Mutating a nanobody against a Kazal-like domain

The target is a Kazal-like domain-containing protein from Roseibacillus sp.

Target sequence: MAAAAGVNILQQGKCLLEGECNTNADCDAADYCFSEDGCNRQGVCQPRPQFCTREFRPVCGCDGRTYSNACAAARAGVNVASEGECPLVRGP

Starting nanobody sequence: QVQLVESGGGLVQVGGSLRLSCVVSGSVSYILQIGWYRQAPGKRREMVADIIDDGSTYYAGSVKGRFTISRDNAKKTSYLQMNNVKPEDTGVYYCRLMSAGFYWGQGTQVTVSS

Modelled complex:
């Protein structure tokens, strides 16, 4: 199946169906490519939150950055890799 | 597993009122916010209202003054009171829960007729 934007992106030999995505670029600018498996490349476009709590419930984003909570990560278009702050393993 | 079940949708006349419910079941360690989104045919799913953990509420401009979001923490339920409905309010209404992950309900249809 071909996307309306003229870009066919195959994931594991499958064409993208309407609403499916491999990256945020496959989604409208107000959406992001959400994956239920966290950092899985294939997902479904869903809206970025417009408003987020300031509650500190940190998560580690799939981009390796710590976000103050899952809403903040989603607002940035980033899937959650794990609960809690990212590990500080980029050392020696 | 967390499940969200929406209810209360149906047919409503222009200017009428409808109350949607979203019941959260299963285990979740915390809830950051619960929101209502809607999707009309051929359009993107859009935010309608959000209620966050401190009780603050936020609304899309198109529904401010007509819709009210609330929650009952004891019943793990969010409500969307829709008053003075308009034809453009027609669509499938989805509840979304934010925790460390994101959860959507199956949706409930709202149809506004003249």
């Amino acid at each position: 199946m071909a996307a309306a934007a003229g870009v066919n992106i195959l994931q594991q030999g499958k064409c993208l169906l309407e609403g499916e995505c491999n990256t945020n670029a496959d989604c409208d600018a107000a959406d992001y490519c959400f994956s239920e498996d966290g950092c899985n490349r294939q997902g479904v476009c869903q809206p970025r939150p417009q408003f987020c709590t300031r509650e500190f419930r940190p998560v580690c984003g799939c981009d390796g950055r710590t976000y103050s909570n899952a809403c903040a990560a989603a607002r940035a278009g980033v899937n959650v890799a794990s609960e809690g702050e990212c590990p500080l393993v980029r050392g020696p | 597993q967390v499940q969200l079940v929406e209810s209360g949708g149906g047919l409503v006349q222009v200017g009428g009122s409808l109350r949607l419910s979203c019941v959260v079941s299963g285990s979740v360690s915390y809830i950051l916010q619960i929101g209502w989104y809607r999707q009309a045919p051929g359009k993107r799913r859009e935010m309608v209202a959000d209620i966050i953990d401190d009780g603050s509420t936020y609304y899309a401009g198109s529904v401010k003054g007509r819709f009210t979001i609330s929650r009952d923490n004891a019943k793990k339920t969010s409500y969307l009171q829709m008053n003075n409905v308009k034809p453009e309010d027609t669509g499938v209404y989805y509840c979304r829960l934010m925790s460390a992950g994101f959860y959507w309900g199956q949706g409930t249809q709202v149809t506004v007729s003249s």

All structures and effects on binding described here come from computation rather than experiment.

The first variant is L32W in CDR1 (residues are numbered sequentially along each chain, not by an antibody scheme). The leucine lies against target T53, E55, R57 and N69. The mutation is predicted to weaken binding, so the starting sequence remains the working design. Of those partners, tryptophan keeps only T53. Its ring probably fits this polar patch poorly, and new contacts from binder R96 and W104 to target P47 do not compensate.

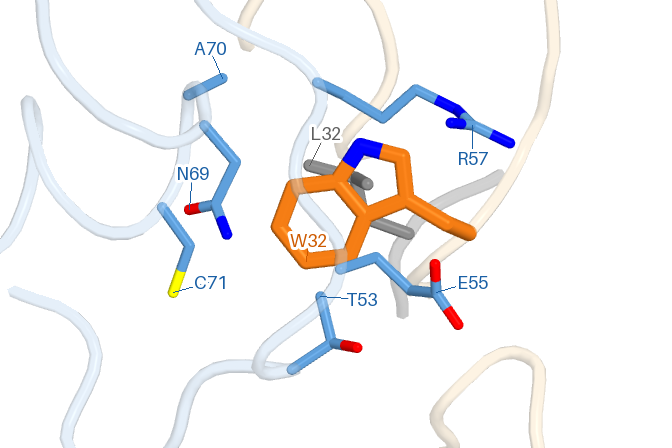
L32W, with the old side chain in gray, the new one in orange and target residues, including T53, E55, R57 and N69, in blue. Dashes in these pictures mark polar contacts in a single prediction; the text follows the consensus of the predictions, so the two can differ.

Q33M changes the neighboring glutamine, which hydrogen bonds to the backbone of target F51 and T53. Predicted binding is greatly reduced. Methionine touches target C71 but makes neither hydrogen bond, which is the likely cost. Binder M47 also loses contact with target F51.

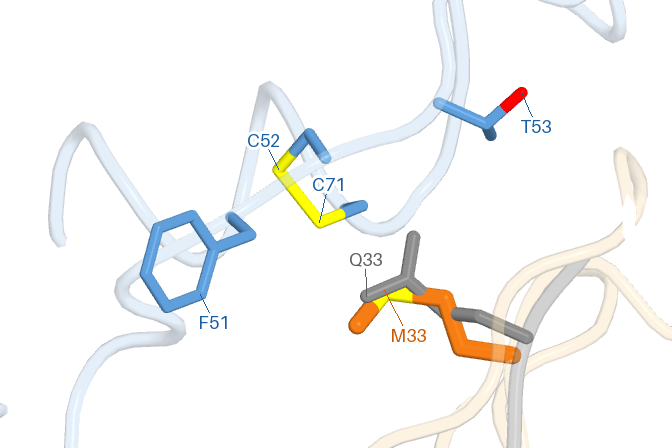
Q33M beside target F51, C52, T53 and C71.

In CDR2, I52N replaces an isoleucine resting on target T53. This variant is inferior by the score. Asparagine touches both F51 and T53 of the target, but the nanobody shifts, and its Q33 loses the hydrogen bond to the T53 backbone. Binder L32 and M47 also part from target R57 and F51, respectively. The isoleucine may help seat the surrounding residues.

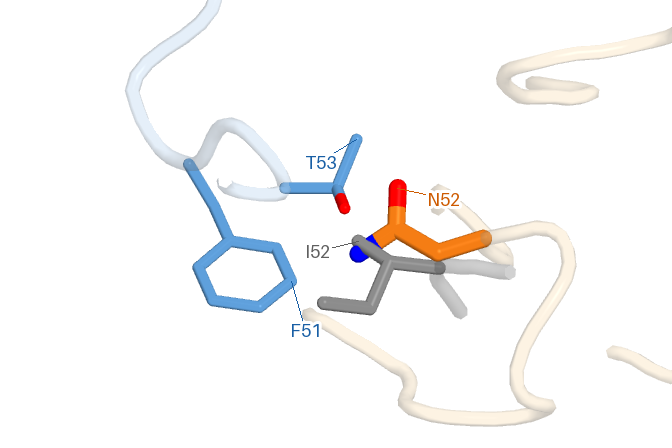
I52N with target F51 and T53.

S29K alters a CDR1 serine that has no consistent contact with the target. Predicted binding is essentially unchanged, and the serine stays. The lysine does form a salt bridge with target E83, but an ion pair at the rim may only just repay the cost of shedding water and fixing a flexible side chain.

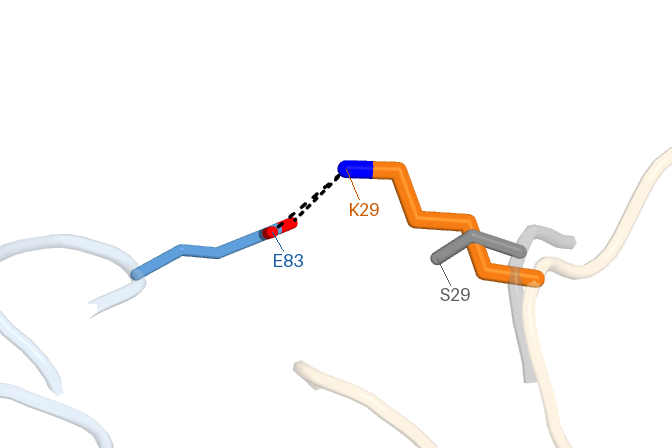
S29K and target E83.

D53E lengthens a CDR2 aspartate that hydrogen bonds to target T53 and sits near the negative charge of target E55. It is expected neither to help nor to hurt appreciably, and is not kept. Glutamate trades the hydrogen bond for packing against E55, with the like charges still close. The gain and loss may roughly cancel.

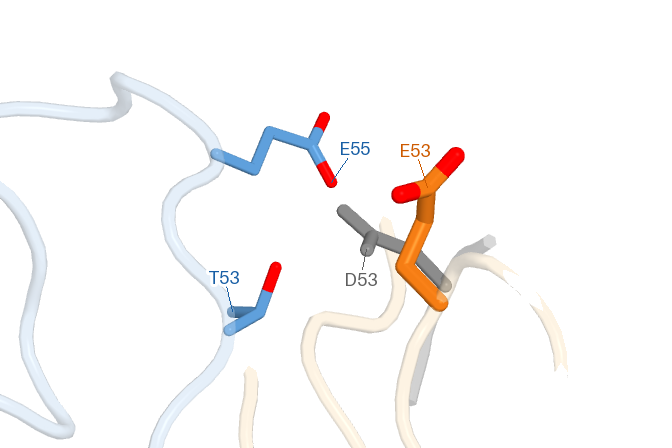
D53E near target T53 and E55.

D50L, also in CDR2, replaces an aspartate that only grazes target F51. It is predicted to weaken binding severely. The variant cannot be placed on the target with confidence, and the aspartate's slight contact does not explain so large an effect.

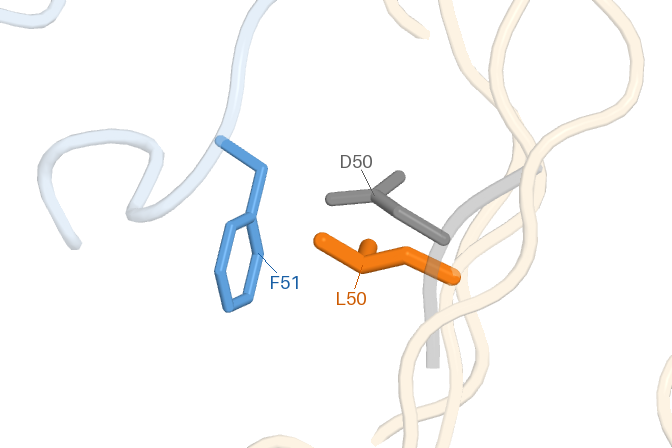
D50L next to target F51.

Back in CDR1, Y30D swaps out a tyrosine that leans on target R57. Predicted binding is improved, and Y30D enters the working design. The aspartate still lies against R57 and adds a salt bridge, so charge pairing with an existing partner is the likely benefit. Other contacts adjust too. Binder R45 gains a hydrogen bond to target Q46, binder M98 moves from target P49 toward N69 and A70, and binder L32 and F102 lose target N69 and F34, respectively.

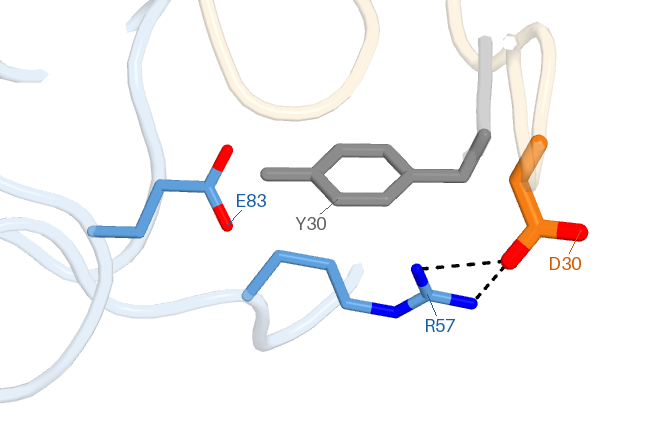
Y30D with target R57 and E83.

On that background, L32Q puts an amide in place of the leucine, which now contacts target E55 and R57. The variant is far inferior by the score. Glutamine keeps E55 but loses R57, while binder R96 picks up target P49. Tryptophan also lost R57, which suggests that leucine suits this spot by fitting against the nonpolar stems of the two charged side chains.

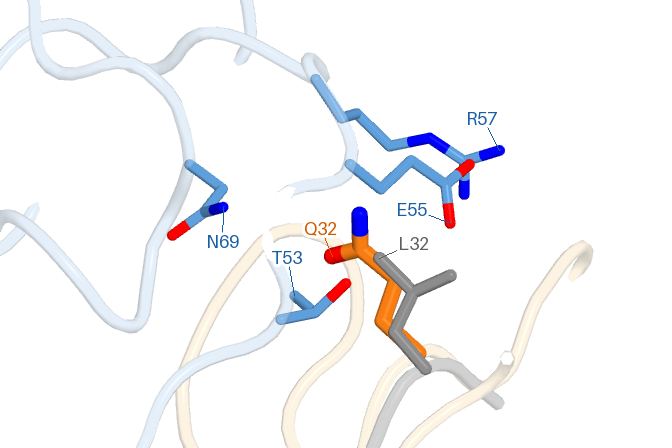
L32Q among target T53, E55, R57 and N69.

Y58R replaces a CDR2 tyrosine that sits against target F51. This is expected to hurt a great deal. No reliable binding arrangement emerges, so there are no new contacts to inspect. A flexible, charged side chain is plausibly a poor substitute for the ring that meets this phenylalanine.

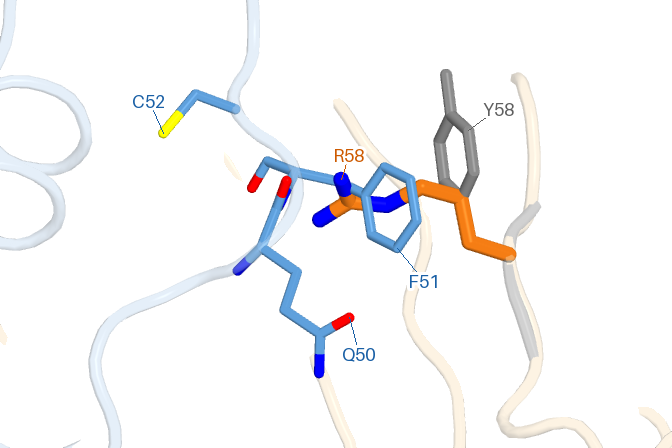
Y58R overlaid on the working design's pose, with target Q50, F51 and C52.

Q33V puts a short, branched side chain where glutamine hydrogen bonds to the backbone of target F51 and T53. Predicted binding is sharply reduced, and the model no longer settles on a convincing complex. Valine, like methionine, lacks the amide, which again points to those hydrogen bonds.

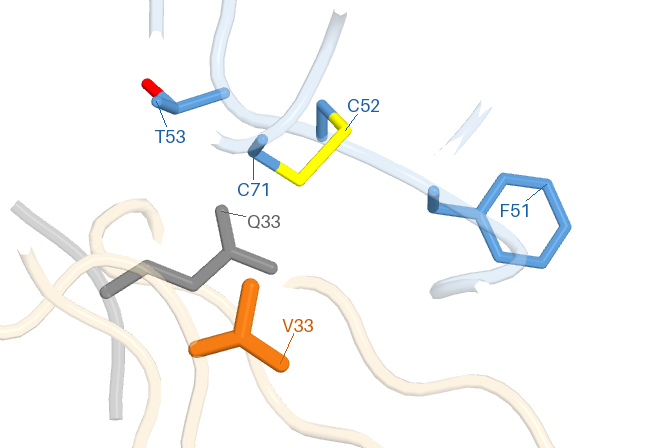
Q33V with target F51, C52, T53 and C71.

D50N removes the charge but keeps the shape of the aspartate that brushes target F51. It is predicted to weaken binding greatly, and it leaves the nanobody's placement uncertain. With both leucine and asparagine faring badly, the carboxylate itself seems to matter. It might organize neighboring binder side chains, but the target contacts offer no explanation.

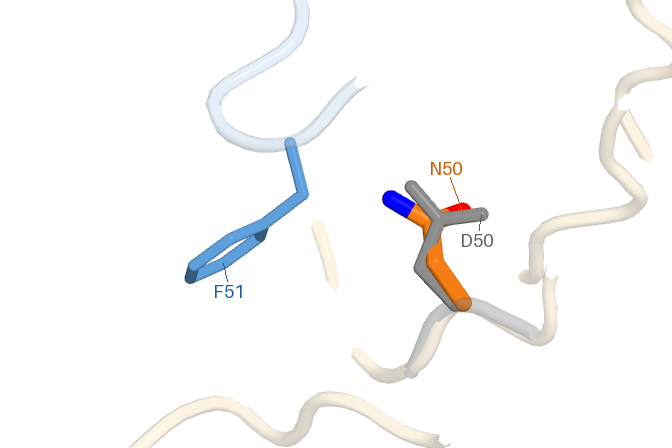
D50N superimposed on the working design's pose, beside target F51.

In CDR3, M98R changes a methionine that contacts target N69, A70 and C71. By the score, the result is much inferior, and no dependable docking is found. The alanine and cysteine offer a small nonpolar surface, where a long, charged side chain would probably be hard to accommodate.

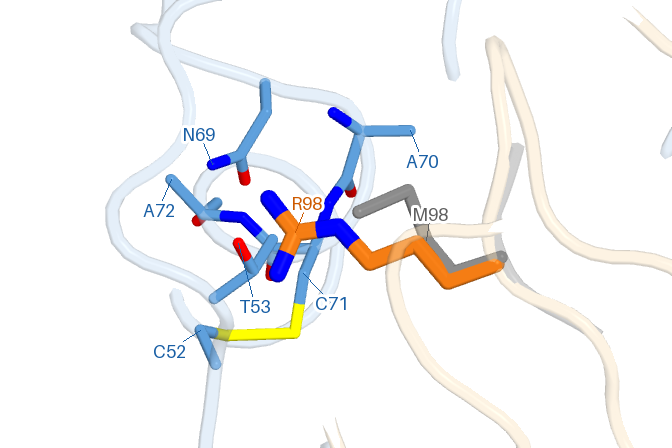
M98R laid onto the working design's pose, with target residues including N69, A70 and C71.

F102I, further along CDR3, replaces a phenylalanine touching target P49, A70, C71 and A74. The mutation is predicted to strengthen binding and joins Y30D in the working design. Isoleucine sits against target F34 and A70. Meanwhile, binder Q33 gains packing against target C52 and C71, and binder M98 returns to target P49, leaving N69 and A70. The smaller hydrophobic side chain may let its neighbors settle more snugly.

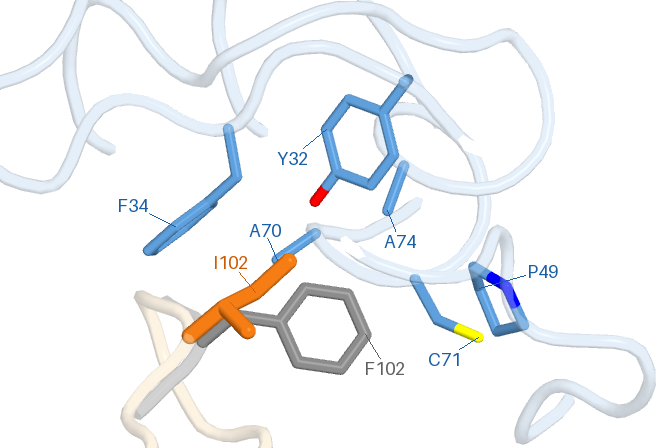
F102I with target residues including F34, P49, A70, C71 and A74.

Q33M is now made in this updated design, where the glutamine lies against target C52, T53 and C71 as well as bonding to the backbone of F51 and T53. Predicted binding is again greatly reduced. Methionine retains the C52 and C71 contacts but loses the hydrogen bonds, so packing alone appears insufficient in either background.

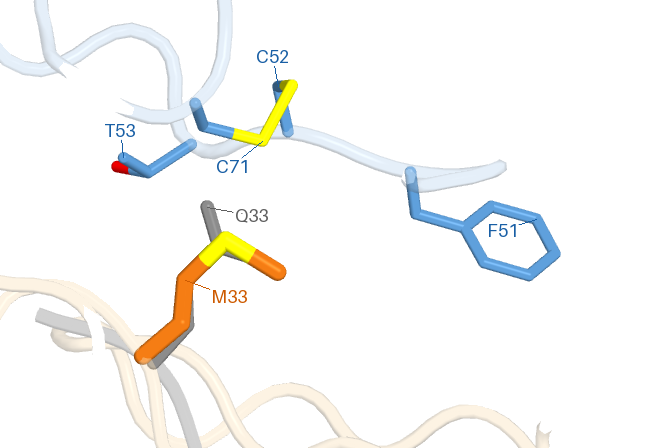
Q33M in the design carrying Y30D and F102I, with target F51, C52, T53 and C71.

Y58L exchanges the tyrosine on target F51 for an aliphatic side chain. It is expected to hurt badly, and the complex cannot be modelled with confidence. Taken with Y58R, this suggests that the position needs more than length or hydrophobicity. The flat aromatic ring is a likely requirement, though neither variant separates its role from that of the hydroxyl.

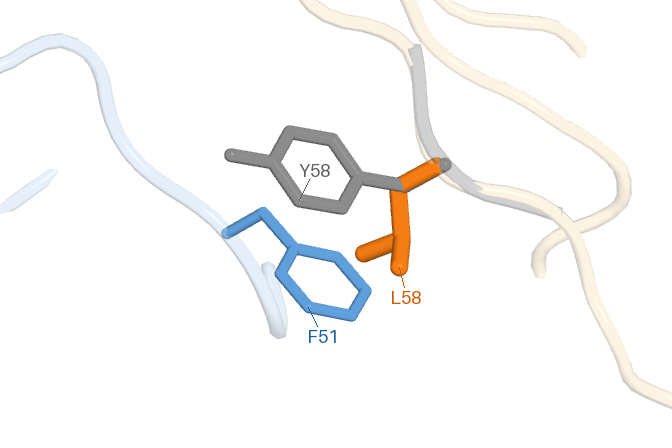
Y58L overlaid on the working design's pose, next to target F51.

R96S shortens an arginine at the base of CDR3 that makes only glancing contact with target P49. The variant is far inferior by the score. Serine has no persistent target contact, and binder Q33 loses its packing against target C52 and C71. The arginine may therefore act indirectly, by supporting the binder surface around Q33.

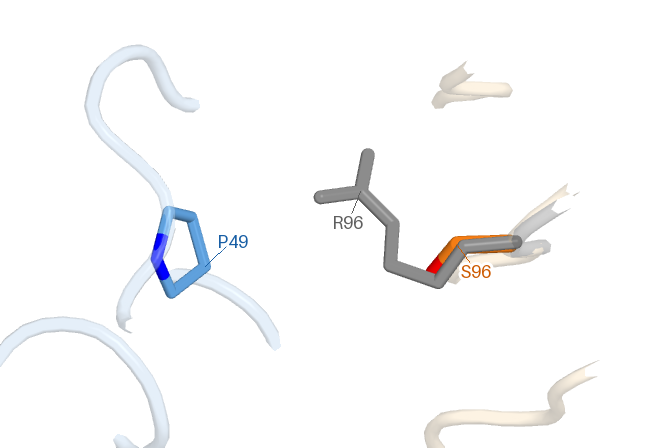
R96S and target P49.

M98I puts a branched side chain in place of the methionine, which at this point touches target P49 and C71. Predicted binding is improved, and the mutation is kept. Isoleucine rests on target A70 and C71, and binder I102 now also reaches target A74. Unlike arginine, isoleucine keeps the position nonpolar, and its compact, less flexible shape probably fits better than methionine's.

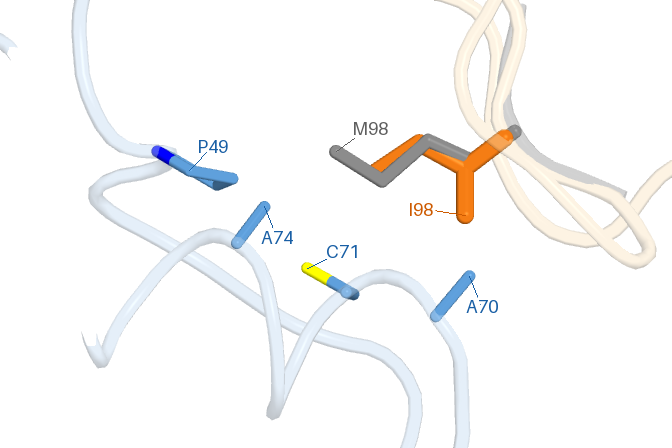
M98I with target P49, A70, C71 and A74.

The best design overall carries Y30D, F102I and M98I. Its predicted binding is greatly improved over the start, and its interface is modelled with confidence.

Final sequence: QVQLVESGGGLVQVGGSLRLSCVVSGSVSDILQIGWYRQAPGKRREMVADIIDDGSTYYAGSVKGRFTISRDNAKKTSYLQMNNVKPEDTGVYYCRLISAGIYWGQGTQVTVSS

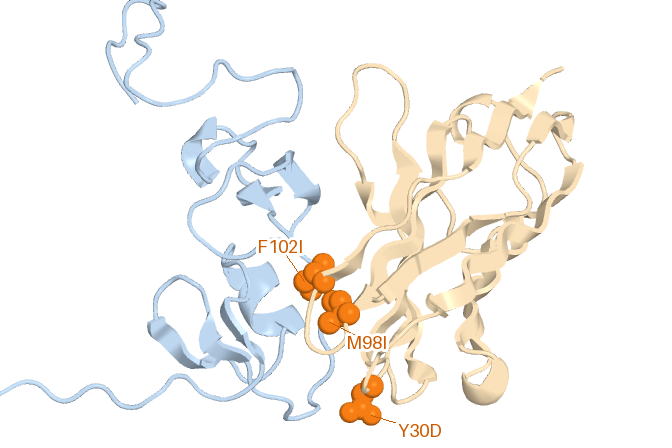
The whole final complex, with the target in pale blue, the binder in pale orange and the side chains that differ from the start as orange spheres.

For this target, the predictions favor a binder that grips the stretch from F51 to T53 through both hydrogen bonds and packing. That means glutamine at binder position 33 to bond to the backbone, tyrosine at 58 against target F51 and isoleucine at 52 against target T53. Next to this, target R57 is best met by an aspartate at binder position 30 for its charge and a leucine at 32 for packing. The nonpolar target patch of F34, A70, C71 and A74 favors compact, branched hydrophobic residues, with isoleucine the best of those tried at both 98 and 102.

The framework also contributes in the model, although no variant tests it. Binder R44 forms salt bridges with target D28 and D31, binder Y37, R45 and W104 gather around target Q46 and P47, and binder M47 touches target F51.

The predictions argue against nonpolar replacements at binder position 33, a bulky ring or an amide at 32, asparagine at 52, loss of the tyrosine at 58 and a positive charge at 98. They also favor keeping binder D50 and R96, however little these touch the target. An added salt bridge from position 29 or a longer acid at 53 brings no clear predicted gain.